# Mutating a minibinder against a NUDIX domain protein

The target is a NUDIX domain-containing protein from Algihabitans: MITFGVIEPGRFYTPRRGAYALILTENDDLLVIDQRGEIILPGGGLDPGESEEEALRREMIEETGHALALGAKIGEAREFAYEVDYDSHFEKLCVFFRATLGARVAEPIEDDHTMVWMPRSEAAERLSKGSQRWAAARAS

The starting binder is a helical protein of 90 residues: MSREELDAEGLEIARELERAVDEGDVEASEELYRRLRAAFRRLIDNLSDELARAYVKAVRKYRRFMRRHGLDPDDDPLVRRLRRRLRRRR

Modelled complex:
């Protein structure tokens, strides 16, 4: 499994699973979320008892208000990272799916998440997480 | 249970959560939030627009409420208790 981030010796990393969507237009534009200047893929961590698909569908509603048509799994990656919002270091197992944006059925729950379409090649350089840059490069 | 019954249950839990938040009841709100998340998960593959809207409205309200009380709405209450114990061991 491909691995991203630098492991600090002796540091405890909290295990976490996450699911993320690669949503592309016919023009190879990728949907990303701009959160206070940070560019990330839609998705997030699994709740207890959730499948990867359930988590991703829930995160899409919460972050964008859109339903999701899930496609093929693109791959998995492991990423070691510090998450400021949690003040914690994570060993994140990330699963990436192709997906199609469905209808907007609700307002998103986060006011600081903005949907942005950008060329996939640009996203592959600008996504803040190494695993997500890798996934974007593979999404063709 | 029928989809309509599950949908109605989810909608009622959402209303109850908003009420618990309005009443300032942290414990009730946490329990209702867990129940709402479970109900939402059962219906996520065929989610009604009404439940989606009710869910998001209730969750936004809950998250703001928890943050105002200095609580992380994403923390599991059990994990929070474990962290408290570990701090005491120092």
């Amino acid at each position: 499994m491909i691995t991203f981030g630098v492991i600090e010796p002796g540091r405890f990393y909290t295990p976490r699973r996450g699911a993320y969507a690669l949503i592309l237009t016919e023009n190879d534009d990728l949907l990303v979320i701009d959160q206070r200047g940070e560019i990330i893929l839609p998705g997030g961590g699994l709740d207890p008892g959730e499948s990867e698909e359930e988590a991703l569908r829930r995160e899409m509603i919460e972050e964008t208000g859109h339903a999701l048509a899930l496609g093929a799994k693109i791959g998995e990656a492991r990423e070691f990272a510090y998450e400021v919002d949690y003040d914690s270091h994570f060993e994140k197992l990330c699963v990436f799916f192709r997906a199609t944006l469905g209808a907007r059925v609700a307002e998103p729950i986060e006011d600081d998440h903005t949907m942005v379409w950008m060329p996939r090649s640009e996203a592959a350089e600008r996504l803040s997480k190494g695993s997500q840059r890798w996934a974007a490069a593979r999404a063709s | 249970m029928s989809r309509e019954e599950l949908d109605a249950e989810g909608l009622e839990i959402a209303r109850e959560l908003e009420r618990a938040v309005d009443e300032g009841d942290v414990e009730a709100s946490e329990e209702l939030y867990r129940r709402l998340r479970a109900a939402f998960r059962r219906l996520i593959d065929n989610l009604s627009d009404e439940l989606a809207r009710a869910y998001v409205k209730a969750v936004r309200k809950y998250r703001r409420f928890m943050r105002r009380h200095g609580l992380d709405p994403d923390d599991d209450p059990l994990v929070r208790r474990l962290r408290r114990r570990l701090r005491r061991r120092r």

The site has two main parts. A helical face of the target presents E54, R57, R58, I61 and E62, mostly to the binder's second helix. A target loop running from V105 to D111 offers nonpolar side chains, exposed backbone and an acidic end to the binder's third helix. Target Y86 meets a binder loop.

All structures and binding outcomes here are computed, and none has been measured. Each variant is built on the best design so far, called the reference, and compared with it. Mutations always refer to the binder.

## R89->L

R89->L is flagged for lower predicted affinity. R89, in the fourth helix, has no lasting contact with the target, yet the leucine variant cannot be placed with confidence. The contacts do not explain this, and the starting design remains the reference.

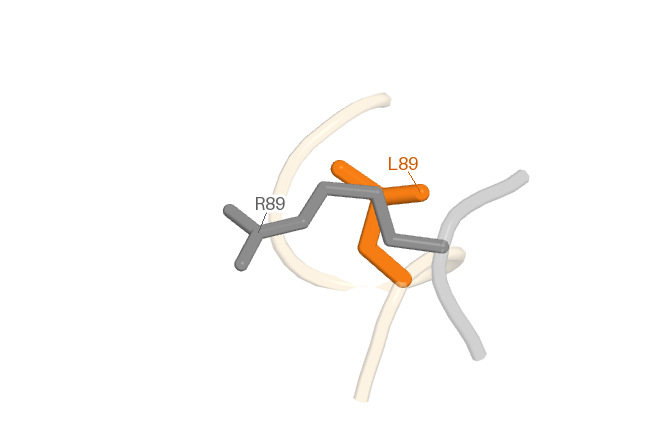
R89->L, with no target residue near enough to draw; close-ups show old side chains in gray, new ones in orange and target residues in blue. These views use one predicted model apiece and draw its polar contacts as dashes; the description keeps to bonds found in a majority of the models.

## R53->Q

When it comes to R53->Q, predicted binding gets much better. In the third helix, arginine only rests against target A106. Glutamine keeps that contact and adds a hydrogen bond to the backbone of target V105. Its shorter, neutral side chain probably places an amide at the right distance from the loop.

Nearby, binder R63 now packs against target I109 and E110, while binder R60 loses its hydrogen bond to the I109 backbone. This variant becomes the reference.

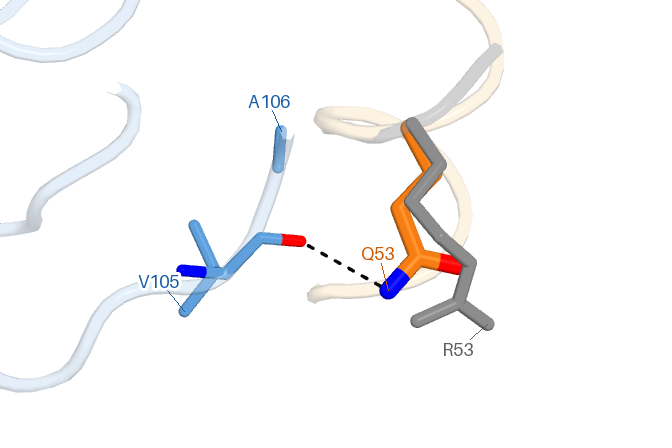
R53->Q beside target V105 and A106.

## Y55->R and R60->N

The bottom line on Y55->R with R60->N is far poorer predicted binding. Both sit in the third helix. Y55 lies against target E62 and hydrogen-bonds to it. R60 bonds to the backbone of target P108, packs against I109 and forms a salt bridge with D111, which short, neutral asparagine cannot do. No reliable pose emerges, and either mutation could be responsible. Neither is kept.

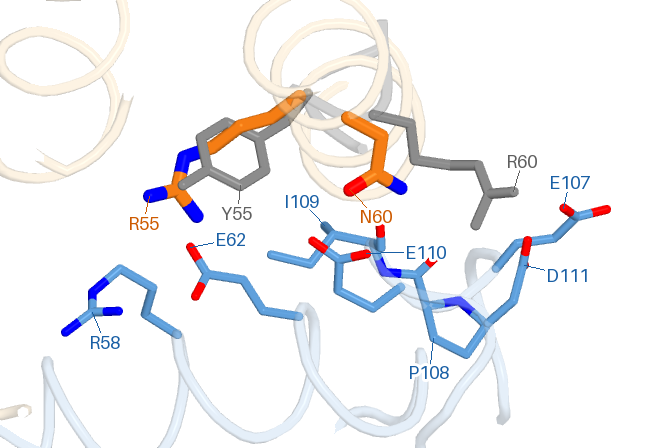
Y55->R and R60->N laid onto the earlier design's pose, with target R58, E62 and E107 to D111.

## Y55->Q and D74->M

Predicted affinity falls sharply with Y55->Q and D74->M. Glutamine can form hydrogen bonds, but lacks the ring and reach that tyrosine brings to target E62. Methionine replaces a small, charged loop residue that touches target Y86. The model finds no convincing arrangement, and the two effects cannot be separated. The reference stands.

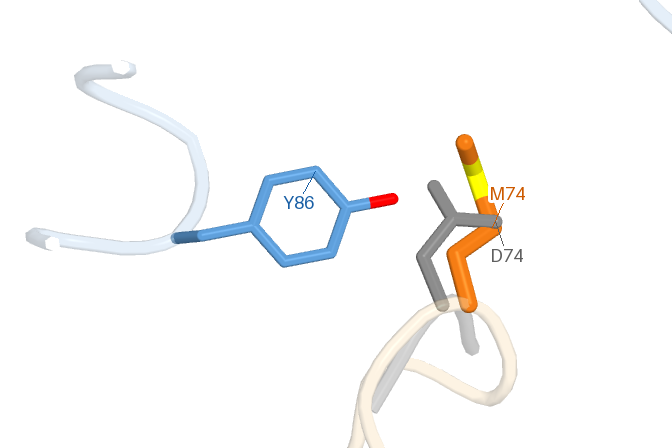
D74->M laid onto the earlier design's pose, near target Y86.

## R37->Y and V56->I

As for R37->Y with V56->I, modelled binding gets much worse. R37, in the second helix, forms salt bridges with target D47 and E62, and tyrosine has no charge to sustain them. V56 fits against target A106, E107 and I109, where isoleucine's extra carbon might crowd the loop. With the pose uncertain, both explanations remain tentative. The pair is dropped.

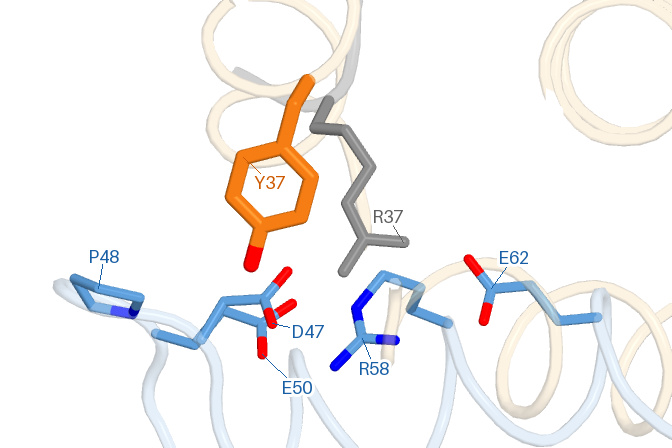
R37->Y laid onto the earlier design's pose, among target D47, P48, E50, R58 and E62.

## D45->K and V56->T

The net result of D45->K with V56->T is improved predicted binding. D45, in the loop after the second helix, pairs with target R57 but sits near the like charge of target E54. Lysine gives up that pairing, removes the repulsion and forms a salt bridge with target E53.

Threonine is about the size of valine. It preserves packing against target A106 and I109, and adds a hydrogen bond to the E107 backbone. Binder R83 also engages target Y86, and binder R60 packs against P108. Either mutation could account for the gain, and both enter the new reference.

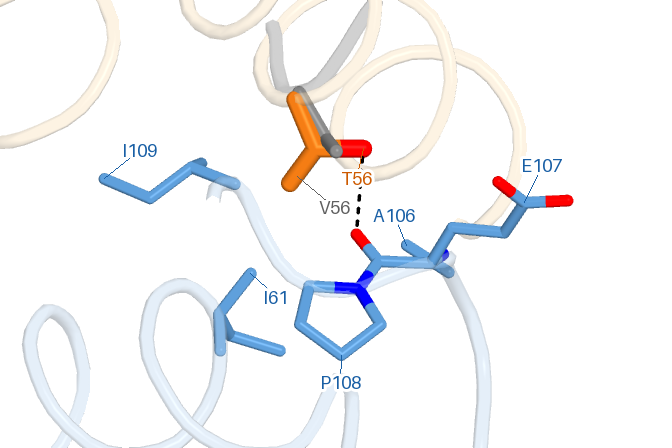
V56->T with target I61 and A106 to I109.

## R37->K

Predicted affinity is essentially flat for R37->K. Lysine retains the salt bridge to target D47, but loses the one to E62 and the packing against R58. The binder's R83 also leaves target Y86. A positive charge paired with D47 therefore appears sufficient here. The reference keeps arginine.

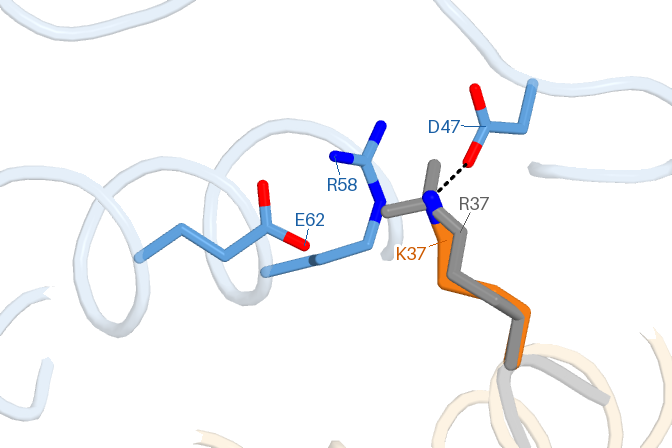
R37->K near target D47, R58 and E62.

## D49->P and R60->K

With D49->P and R60->K, modelled binding stays about where it was. Position 49 begins the third helix, where proline is generally easy to accommodate. It only grazes target V105, which aspartate packs against, but binder A52 picks up that contact. K60 keeps the interactions with target I109 and D111 while losing those with P108. Neither mutation is adopted.

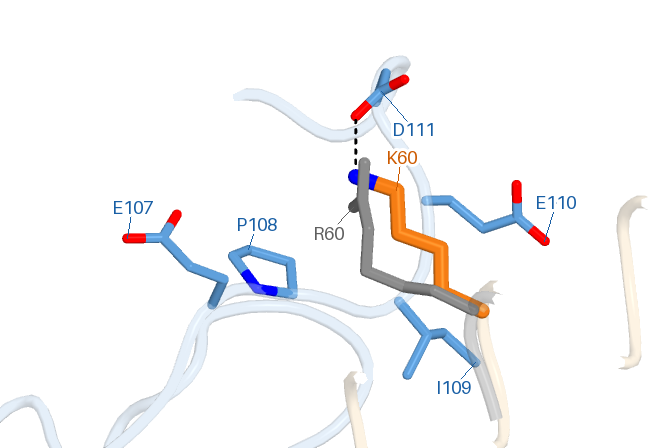
R60->K alongside target E107 to D111.

## D49->P and R89->L

In sum, D49->P with R89->L leaves predicted binding unaffected. Proline again has little contact with target V105, and position 89 has no persistent partner as either residue. This time A52 does not step in, which suggests that close packing from position 49 is dispensable. The reference is unchanged.

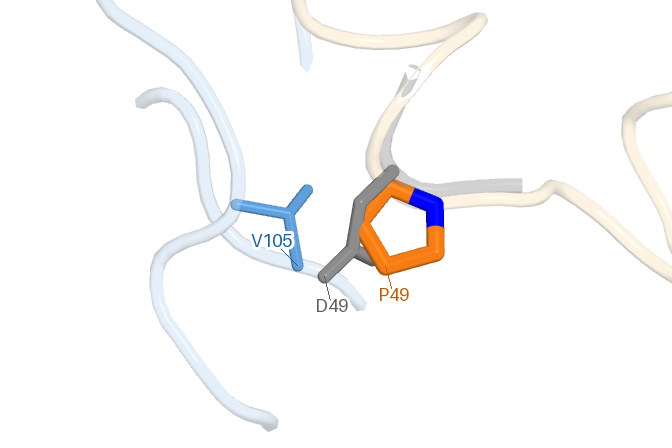
D49->P next to target V105.

## R60->K

Computed affinity holds level for R60->K alone. Lysine still lies along target I109 and reaches D111, but neither packs against P108 nor bonds to its backbone. The features shared by arginine and lysine, a long aliphatic stem and a positive tip, seem to be enough. R60 stays in the reference.

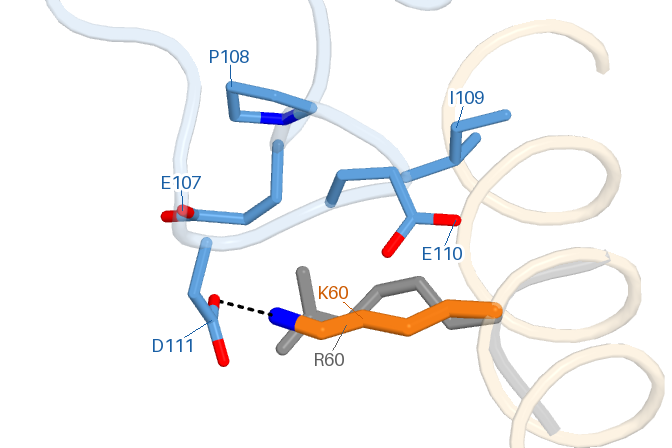
R60->K with the target loop from E107 to D111.

## D49->P and L86->M

Turning to D49->P with L86->M, predicted binding hardly moves. Proline once more loosens the contact with target V105. In the binder's fourth helix, L86 has no regular target partner, and methionine merely brushes target F12, apparently too lightly to matter. The pair is not retained.

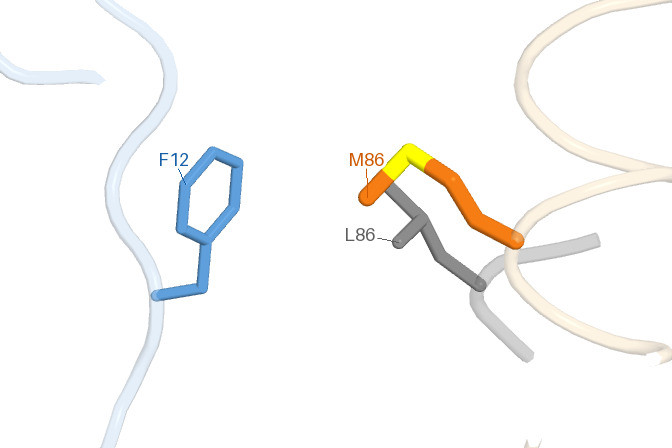
L86->M near target F12, with the old binder laid onto the new pose.

## E4->A

The verdict on E4->A is no real change in predicted binding. Neither residue, in the first helix, holds a contact with the target. Binder R83 loses target Y86 without evident cost, suggesting that this interaction is peripheral. The reference keeps E4.

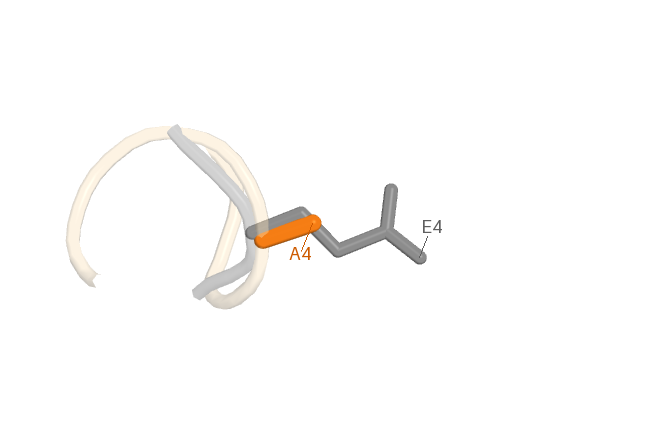
E4->A, with no target residue close enough to draw.

## R89->L in the current reference

Predicted affinity registers as flat for R89->L. Position 89 again lacks a stable contact, and the loss of binder R60's packing on target P108 and R83's hold on target Y86 has little effect. The same mutation fared worse in the starting design. The improved interface may be more tolerant, but the contacts do not settle this. R89 is retained.

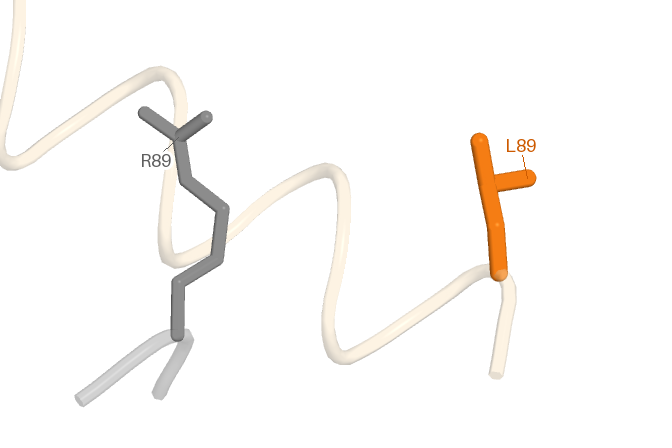
R89->L, with the old binder laid onto the new pose and no target residue near enough to draw.

## Q53->W and R90->T

When it comes to Q53->W with R90->T, predicted binding gets much worse. Tryptophan loses glutamine's hydrogen bond to the target V105 backbone and makes only glancing contact with V105 and A106. Binder L47 also loses its packing against target I61. The bulky ring is the likelier cause, since terminal position 90 has no consistent contact either way, but it is not tested alone. The reference stands.

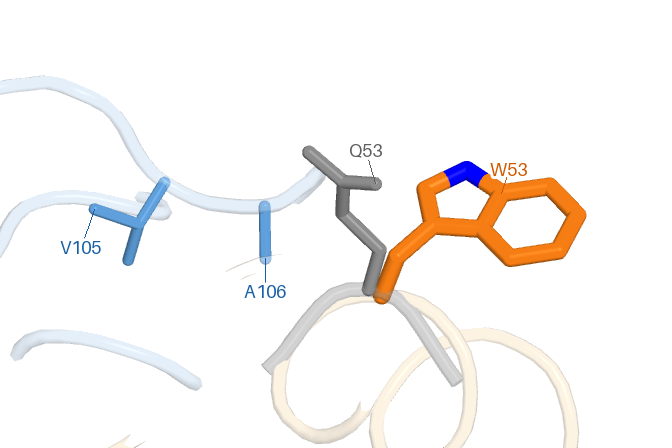
Q53->W beside target V105 and A106.

## Y55->F and D74->M

The upshot of Y55->F with D74->M is far poorer predicted binding, with no dependable pose. Phenylalanine keeps the ring but lacks the hydroxyl that bonds to target E62. In this reference, D74 both touches target Y86 and forms a backbone hydrogen bond with it. Because D74 changes too, the loss cannot be assigned to the missing hydroxyl. Both mutations are discarded.

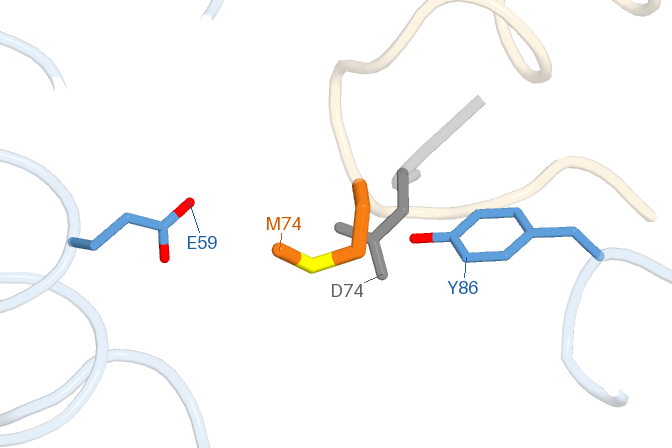
D74->M with target E59 and Y86.

## Y55->R

Predicted affinity drops steeply for Y55->R alone, and the binder can no longer be positioned with confidence. Arginine might seem a natural partner for target E62, but it would bring another positive charge near target R58 and binder R37. The neutral replacements also fared badly, although only in pairs. A reading consistent with all of them is that this position needs both tyrosine's ring and its hydroxyl. Y55 stays.

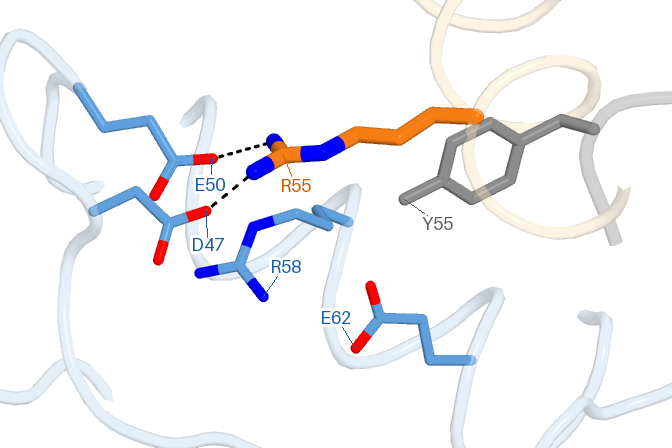
Y55->R laid onto the earlier design's pose, among target D47, E50, R58 and E62.

## R85->G and L86->M

For R85->G with L86->M, modelled binding stays about the same. Neither fourth-helix position keeps a target contact before or after mutation. Binder R41 gains a salt bridge to target E54 and a hydrogen bond to the G49 backbone, without a clear benefit. The reference is unchanged.

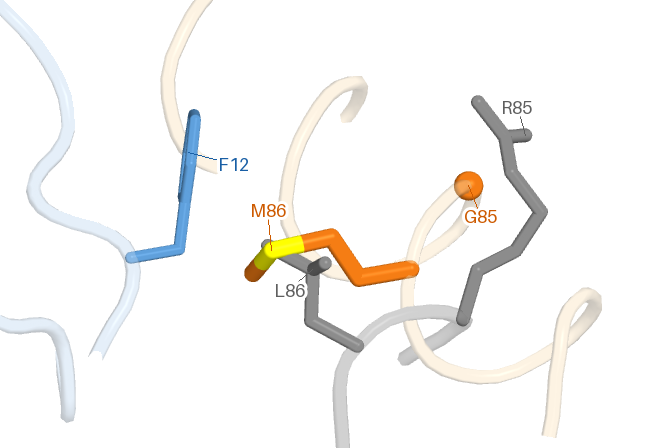
R85->G and L86->M, with target F12.

## What the target wants from a binder

The best design carries R53->Q, D45->K and V56->T. It has a confidently modelled interface and is predicted to bind far better than the starting design.

Its sequence is: MSREELDAEGLEIARELERAVDEGDVEASEELYRRLRAAFRRLIKNLSDELAQAYTKAVRKYRRFMRRHGLDPDDDPLVRRLRRRLRRRR

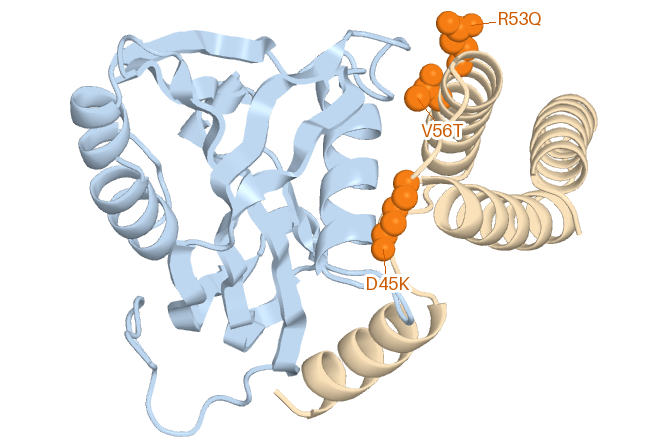
The final complex, with the target in pale blue, the binder in pale orange and side chains that differ from the start as orange spheres.

Along the target's V105 to I109 stretch, the predictions favor modestly sized polar side chains that pack while bonding to exposed backbone. Binder Q53 is the clearest case. T56 follows the same pattern, although its benefit is not separated from that of K45.

Against the target's acidic residues, they favor positive charges: lysine at binder position 45 for E53, and arginine or lysine at 37 for D47 and at 60 for D111. Target E62 appears to need tyrosine at binder position 55. Binder F40, I44, L47 and V59 supply nonpolar packing, and R63 and R67 pair with target E110, but these positions are untested.

The predictions argue most directly against arginine at 55. Paired mutations also counsel caution about other replacements of Y55, a bulky ring at 53, added bulk at 56, loss of charge at 37 or 60, and methionine at 74. Changes at binder positions 4, 49, 85, 86 and 89 bring no predicted gain.